Researcher: The target is a Hyphomicrobiales protein annotated as dihydroorotate dehydrogenase, possibly just one domain: MEDTELPVLIYTTFASLDDAKTVGGALVDARLAACVNVFPGMVSIYQWEGVRETADEVAMIVKTRAGLTDAVLTEVKRLHPYEVPALLVLPTQGGGAEYCAWIVEETQAGPQGGRV

The starting antibody Fv, numbered sequentially along each chain, is: VH: DVQLQESGPSLVKPSQTLSLTCSVTGDSISDDYWSWIRKFPGNRLEYMGYVLDEELLAYNPSLKSRISITRDTSKNQYYLDLNSVTTEDTATYYCANGKMKYWGQGTLVTVSA VL: DIVLTQSPATLSVTPGNSVSLSCRASQSVSKLFHWYQQKSHESPRLLIKFASRRVSGIPSRFSGSGSGTDFTLSINSVETEDFGMYFCQQFRGIIMTFGGGTKLEIK

A model of the two together, with the target as the first chain:
Amino acid sequence: MEDTELPVLIYTTFASLDDAKTVGGALVDARLAACVNVFPGMVSIYQWEGVRETADEVAMIVKTRAGLTDAVLTEVKRLHPYEVPALLVLPTQGGGAEYCAWIVEETQAGPQGGRV
Amino acid sequence: DVQLQESGPSLVKPSQTLSLTCSVTGDSISDDYWSWIRKFPGNRLEYMGYVLDEELLAYNPSLKSRISITRDTSKNQYYLDLNSVTTEDTATYYCANGKMKYWGQGTLVTVSA
Amino acid sequence: DIVLTQSPATLSVTPGNSVSLSCRASQSVSKLFHWYQQKSHESPRLLIKFASRRVSGIPSRFSGSGSGTDFTLSINSVETEDFGMYFCQQFRGIIMTFGGGTKLEIK
Repeated sequence: MEDTELPVLIYTTFASLDDAKTVGGALVDARLAACVNVFPGMVSIYQWEGVRETADEVAMIVKTRAGLTDAVLTEVKRLHPYEVPALLVLPTQGGGAEYCAWIVEETQAGPQGGRV
Repeated sequence: DVQLQESGPSLVKPSQTLSLTCSVTGDSISDDYWSWIRKFPGNRLEYMGYVLDEELLAYNPSLKSRISITRDTSKNQYYLDLNSVTTEDTATYYCANGKMKYWGQGTLVTVSA
Repeated sequence: DIVLTQSPATLSVTPGNSVSLSCRASQSVSKLFHWYQQKSHESPRLLIKFASRRVSGIPSRFSGSGSGTDFTLSINSVETEDFGMYFCQQFRGIIMTFGGGTKLEIK
């Protein structure tokens, strides 16, 4: 398996399940992701302007091949309701052979519209 | 805060290259992707494409063989080159940031012999 | 290409009355959809983002609704400053597209 075909996970978060479904659906339809996993019921705890805050959010994990990492990051940034969304790349050392092959198969066409 | 301004020639001859500059102030262009849009006579808007960096860009397929969008982060500018223009390329050209919240004022480019 | 069809092309209204502008997409764009206003000799101004979220500084008389293929911009009690062009835009596709515009003019 070439390095560009290794699975990669991309982590992001949303304020609502509807936002996550909208962005996740667009990524799958564009074949930038083989699938996305959306996890409602997440609680974010962080410091904001000196105050610790707690917010209900939705996590999303994008499953794609490593060669599409930058394309996925760009597209999530473009579609995301936040000005500066959480976007973290989690590399893998591979996984189950049939599952990894499926990820490669579902991401073969890449995005439409002239991306290079 | 963020301001964009188009500059370049207002008149271009057919078959030549239309070249425009967008100057950005109030933010660094390295932190976003940046677009070109044009408005034809008759009020039709066309999205032309964007640039994030040399490898992350997209062009409208109708323009793909003729268009190049590039940037220079040291000057905080990005550029449009449109080759082999015809009178059908006469339009007002706008630059805009990635979320299309901030637009330049627009520059009319007329393609005429 | 995702085609956006705006209707009507021109809408004449007396200030104080309310109007609705329609935009239809050739395929679903979910809520990846914006409304813009463009007055004479000005650049487009983002009014409503993500189909229904009013941009900061936009008066509350503007509202947007819809998802998928059918979208509406509503202006309650039109003011004289509201006359001009209104464009819809989808950004679900990598190459964004705009509607043909609706001209809002004084009756």

Where does it sit?

Modeller: Against target helices bearing T22, D29, T74, K77, R78 and L79, the loop around P81, and the tail near R115. These structures and all effects on binding are computed estimates, untested by experiment. The best design so far serves as the template for new changes.

Researcher: Would a design with heavy L56→I and light R53→A bind better than the start?

Modeller: Probably not; they'd be about even. Heavy 56 in CDR-H2 shifts from target D70 to A71, and light 53 in CDR-L2 gives up its salt bridge to D19, which therefore seems dispensable.

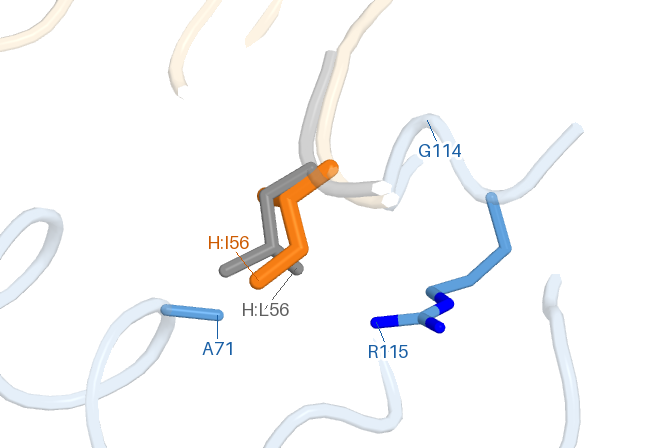
Heavy L56→I near target A71, G114 and R115, with the old side chain gray, the new orange and the target blue. Dashes in these pictures mark polar contacts in a single prediction; the text goes by what most predictions agree on, which may be fewer bonds.

Researcher: How would you categorise heavy L57→M with light M96→V?

Modeller: Strongly affinity-enhancing in the prediction, so both enter the template. Heavy 57 in CDR-H2 leaves target V116 and only skims G113 to R115, while light 96 in CDR-L3 grazes R78 as before. Heavy K99 gains a hydrogen bond to the Y82 backbone, but the contacts hardly explain so large a gain.

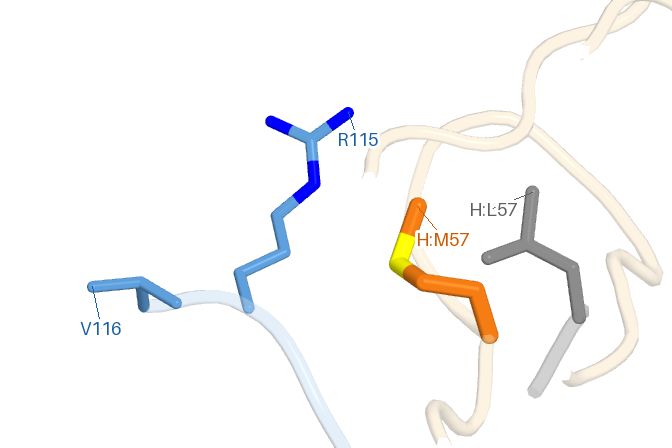
Heavy L57→M beside target R115 and V116.

Researcher: Do heavy D53→N, light S30→G and light F91→A make a poorer binder?

Modeller: Yes, a poorer one is predicted. Heavy N53 removes a like-charge pairing with target D70, but light G30 in CDR-L1 has less contact with T22. Light A91 in CDR-L3 keeps its backbone hydrogen bond to R78 and loses L79, suggesting that this leucine needs a larger hydrophobic partner.

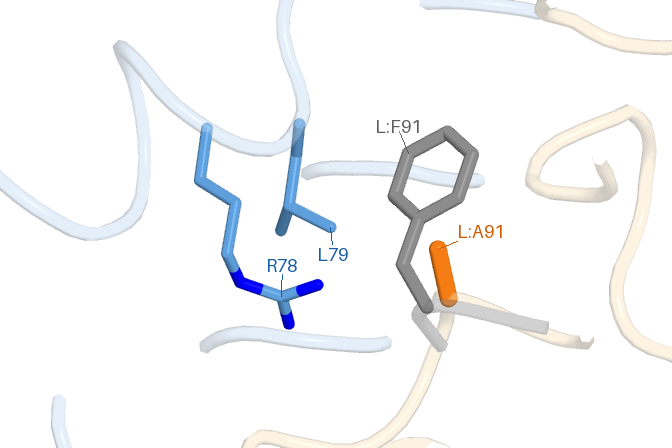
Light F91→A beside target R78 and L79.

Researcher: Do heavy Y33→H and light F91→A tighten or loosen the modelled complex?

Modeller: They loosen it greatly. Histidine in CDR-H1 still lies against target T74 and R78, as tyrosine does. Light A91 again abandons L79, making it the likelier cause, though heavy K99 also loses a hydrogen bond to K77.

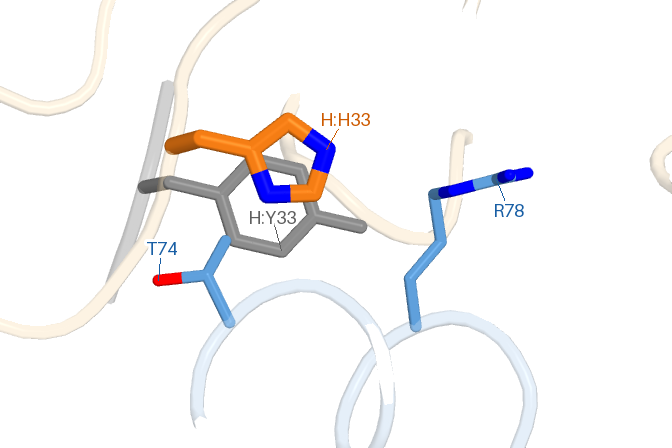
Heavy Y33→H beside target T74 and R78.

Researcher: Would heavy D32→E, Y50→F and Y59→F beat the template?

Modeller: Probably not; they'd fall far short. Heavy 32 loses its faint contact with target K77, heavy 50 leaves T74, and heavy 59 still grazes G113. Both CDR-H2 rings lose their hydroxyls, but these modest differences don't identify a cause.

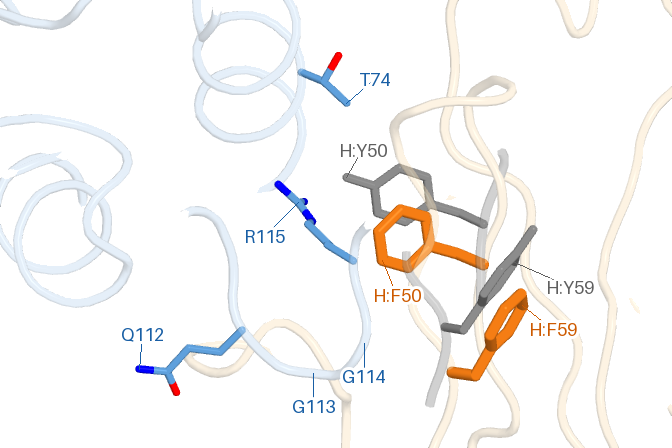
Heavy Y50→F and Y59→F near target T74 and Q112 to R115.

Researcher: What category fits light S30→G with light R92→Y?

Modeller: Affinity-enhancing, as computed, and both join the template. Light R92 in CDR-L3 touches target A26 and forms a salt bridge with D29. Tyrosine spreads across T22, A26 and D29, hydrogen-bonding to D29 and the A26 backbone. That broader fit plausibly outweighs the lost charge pair and light G30's reduced contact with T22.

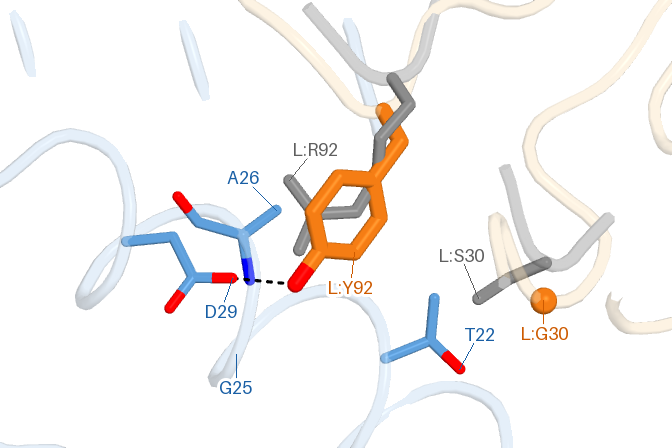
Light R92→Y and S30→G beside target T22, G25, A26 and D29.

Researcher: Is a design with heavy L52→T, heavy M57→E and light Y92→V a poorer binder?

Modeller: Yes, predicted to be much poorer. Heavy 52 in CDR-H2 lets go of target T74, and heavy 57 loses a backbone hydrogen bond to R115. Valine at light 92 lacks tyrosine's reach and hydroxyl, so its hydrogen bonds to A26 and D29 disappear. Any of these could contribute.

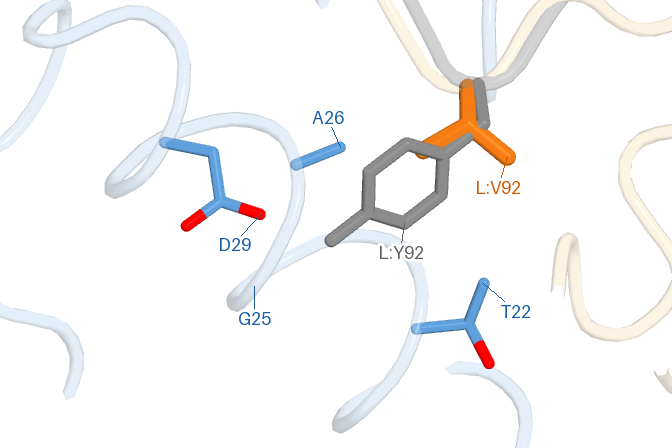
Light Y92→V beside target T22, G25, A26 and D29.

Researcher: Do heavy D31→S and Y59→L tighten or loosen things?

Modeller: Neither; modelled binding is about unchanged. Heavy D31 in CDR-H1 only brushes target K77, and heavy Y59 brushes G113 and G114. Their replacements make no lasting contact, so little seems at stake.

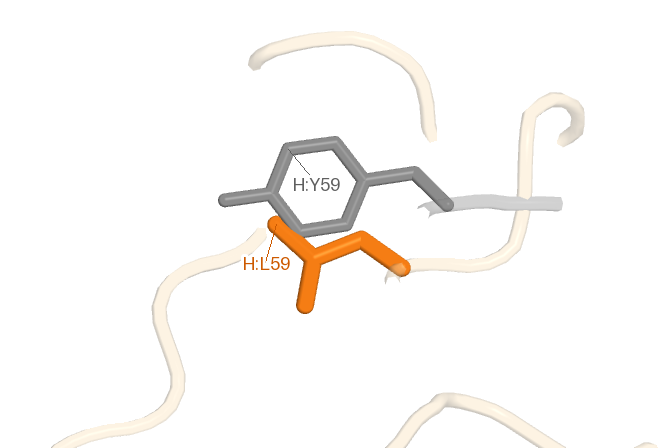
Heavy Y59→L, with no target residue close enough to draw.

Researcher: If built, would heavy L56→I with light F91→L and G93→R outdo the template?

Modeller: Probably not; expect a tie. Heavy 56 keeps target A71 and trades V116 for D70. Light L91 still covers L79, so an aromatic ring appears unnecessary there. Light R93 in CDR-L3 adds a hydrogen bond to Q112, and both light positions retain their backbone bonds to R78.

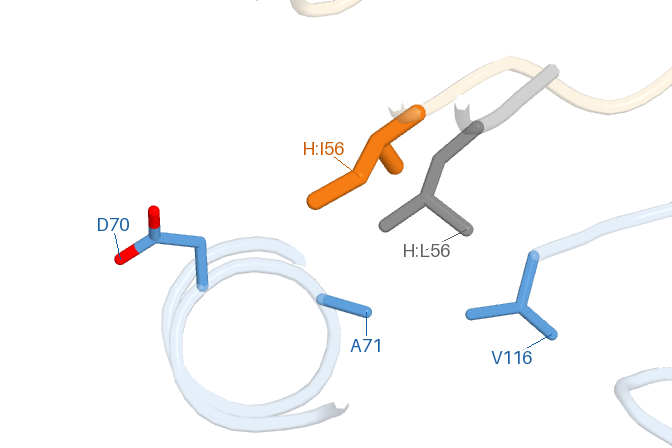
Heavy L56→I beside target D70, A71 and V116.

Researcher: How do you classify heavy G98→P with light F50→I and F91→I?

Modeller: Affinity-reducing, by prediction. Light F50 in CDR-L2 spans target L79, H80 and P81, whereas isoleucine just reaches P81. Light I91 preserves the R78 and L79 contacts, so the missing ring at light 50 is a likelier cause. Proline also constrains CDR-H3 and loses a faint R78 contact.

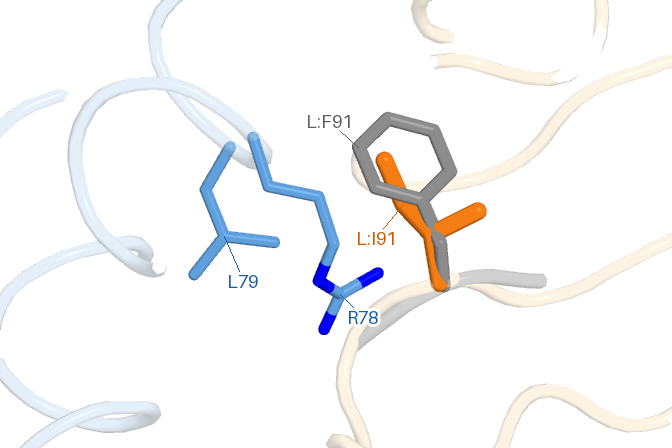
Light F91→I beside target R78 and L79.

Researcher: Do heavy L52→Y, light L32→V and light F50→E give a poorer binder?

Modeller: Yes, far poorer in the model. Heavy 52 keeps target T74, but the shorter light V32 in CDR-L1 withdraws from T22 and L79, and light E50 only grazes P81. Light F91 slips off L79 too. Dismantling the hydrophobic cluster around that leucine probably explains much of the loss.

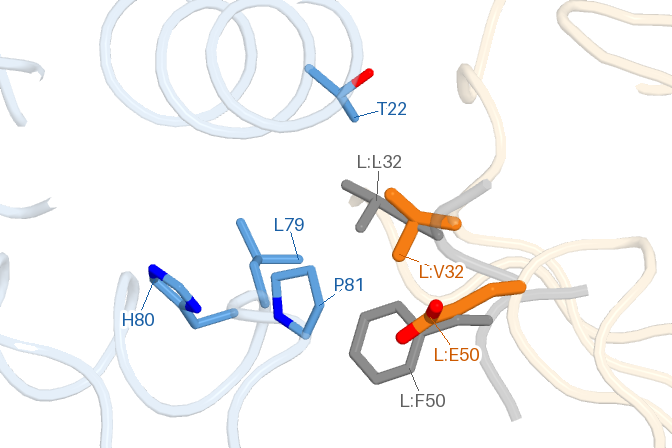
Light F50→E and L32→V near target T22, L79, H80 and P81.

Researcher: What do heavy D31→E, light F91→Y and light G93→S do to the modelled complex?

Modeller: They loosen it. Heavy 31 loses its slight touch on target K77. Light 91 and 93 keep their contacts, but light F50 moves from L79 and H80 toward D19. The added hydroxyl at light 91 may disturb the cluster, though no design isolates it.

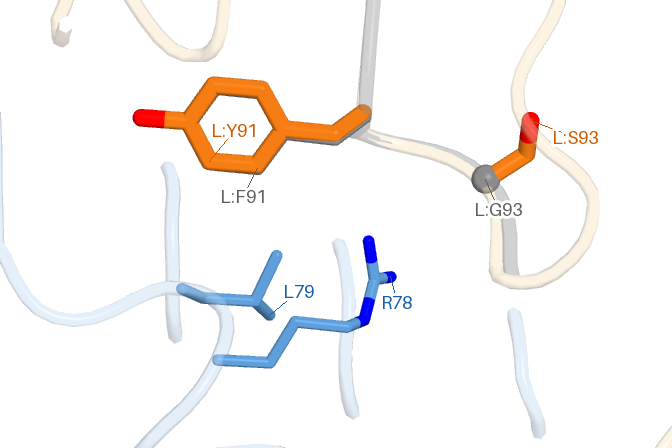
Light F91→Y and G93→S beside target R78 and L79.

Researcher: Would heavy K99→Y with light F91→V improve on the template?

Modeller: Probably not; it would fall well short. Heavy K99 in CDR-H3 sits loosely by target K77, H80, Y82 and E83, while tyrosine presses against K77 and R78. Light V91 retains R78 and L79. The contacts show no clear cause, though losing a positive charge near E83 or shrinking light 91 might matter.

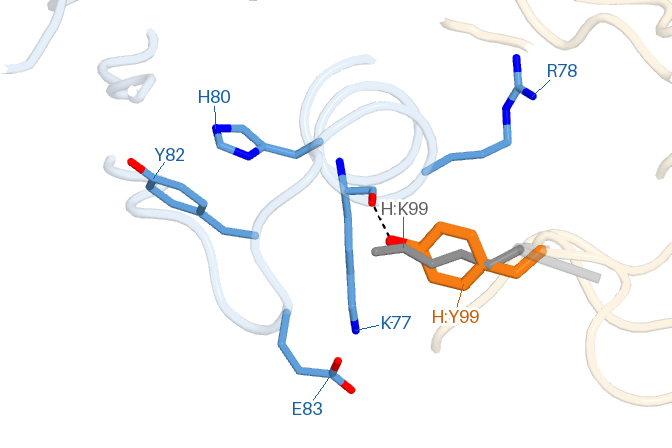
Heavy K99→Y among target K77, R78, H80, Y82 and E83.

Researcher: Which category suits heavy S30→T, Y33→H and E54→D?

Modeller: Affinity-enhancing, the model predicts, and the template takes all three. Heavy 30 and 54 have no stable target contact either way. Heavy H33 keeps T74 and R78 and adds E75, where a compact polar ring may fit well. Credit can't be separated, but this strengthens the suspicion that light F91→A caused the earlier loss alongside histidine.

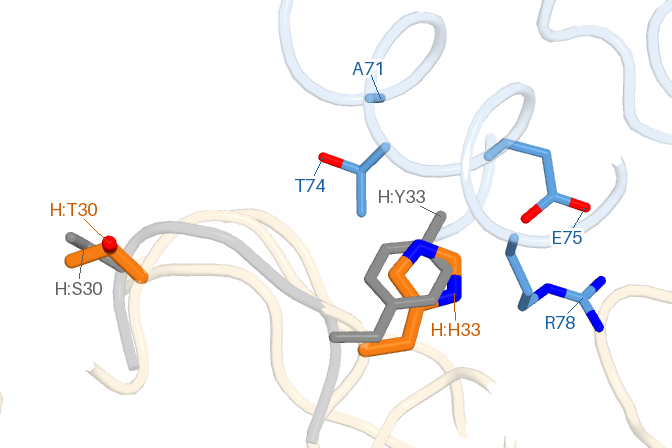
Heavy Y33→H and S30→T, with target A71, T74, E75 and R78.

Researcher: Is the design with heavy D31→E, heavy Y59→A and light Y92→W a poorer binder?

Modeller: Yes, it is expected to be poorer. Heavy 31 loses this template's backbone hydrogen bond to target K77, although heavy 59 gains one to G114. Tryptophan covers the same helix surface as tyrosine and still bonds to D29, but loses the hydrogen bonds to the G25 and A26 backbone. Size alone seems insufficient there.

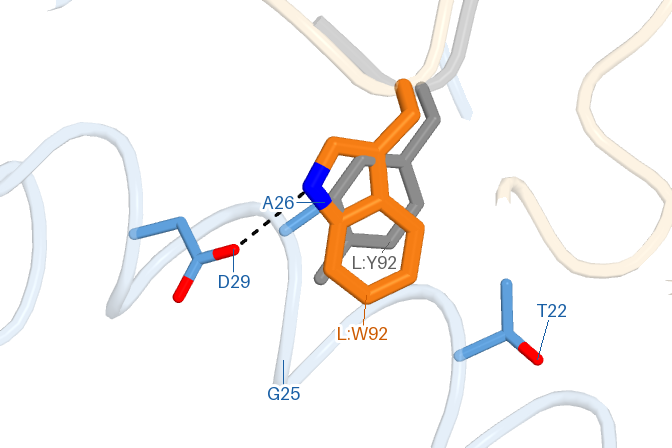
Light Y92→W beside target T22, G25, A26 and D29.

Researcher: Do heavy D31→E and light F91→R tighten or loosen the predicted complex?

Modeller: They loosen it sharply. Heavy 31 again loses target K77. Light R91 keeps its backbone bond to R78, but gives up L79 and puts a positive charge beside that arginine. Repulsion and lost hydrophobic contact probably compound each other.

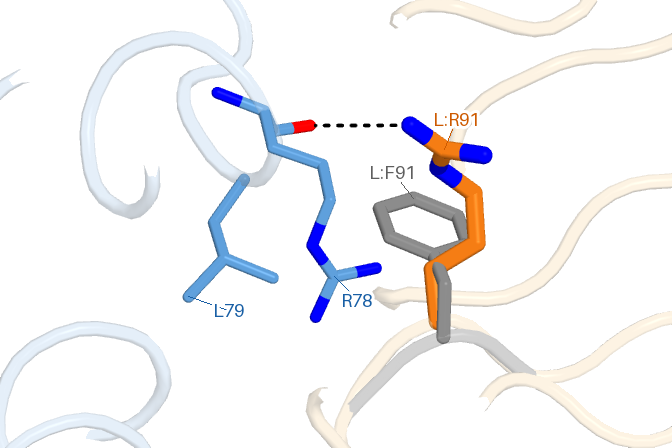
Light F91→R beside target R78 and L79.

Researcher: Which design is best overall?

Modeller: The one carrying heavy S30→T, Y33→H, E54→D and L57→M, with light S30→G, R92→Y and M96→V. Its interface is confidently modelled, and it is predicted to bind far better than the start: VH: DVQLQESGPSLVKPSQTLSLTCSVTGDSITDDHWSWIRKFPGNRLEYMGYVLDDELMAYNPSLKSRISITRDTSKNQYYLDLNSVTTEDTATYYCANGKMKYWGQGTLVTVSA VL: DIVLTQSPATLSVTPGNSVSLSCRASQSVGKLFHWYQQKSHESPRLLIKFASRRVSGIPSRFSGSGSGTDFTLSINSVETEDFGMYFCQQFYGIIVTFGGGTKLEIK

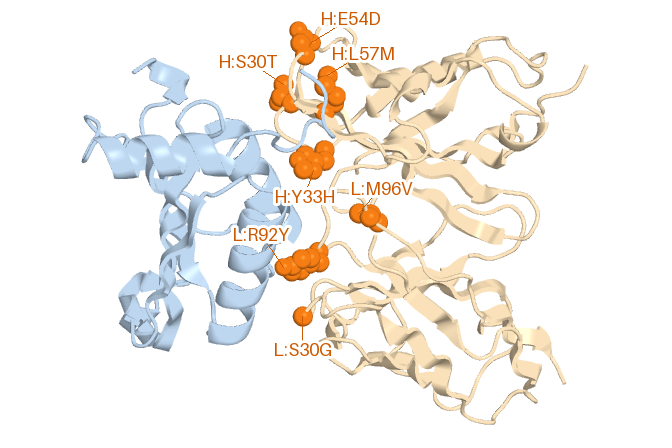
The final complex, with the target pale blue, the binder pale orange and changed side chains as orange spheres.

Researcher: What does this target want from a binder?

Modeller: The predictions favor hydrophobic cover for target L79 and its neighbors: leucine at light 32, phenylalanine at light 50, and phenylalanine or perhaps leucine at light 91. The backbones of light 91 and 93 hydrogen-bond to R78. At light 92 they favor tyrosine, which both lies along the T22 to D29 helix and hydrogen-bonds to it.

In the heavy chain, the favored design has H33 against target T74, E75 and R78, L52 against T74, L56 against A71, M57 by R115, and the D31 backbone bonded to K77.

Changes mostly come in groups, so the cautions are inferences. Avoid alanine or arginine at light 91, smaller or charged residues at light 32 and 50, and valine or tryptophan at light 92. Glutamate at heavy 31 and tyrosine at heavy 99 also appear only in designs predicted to bind less well.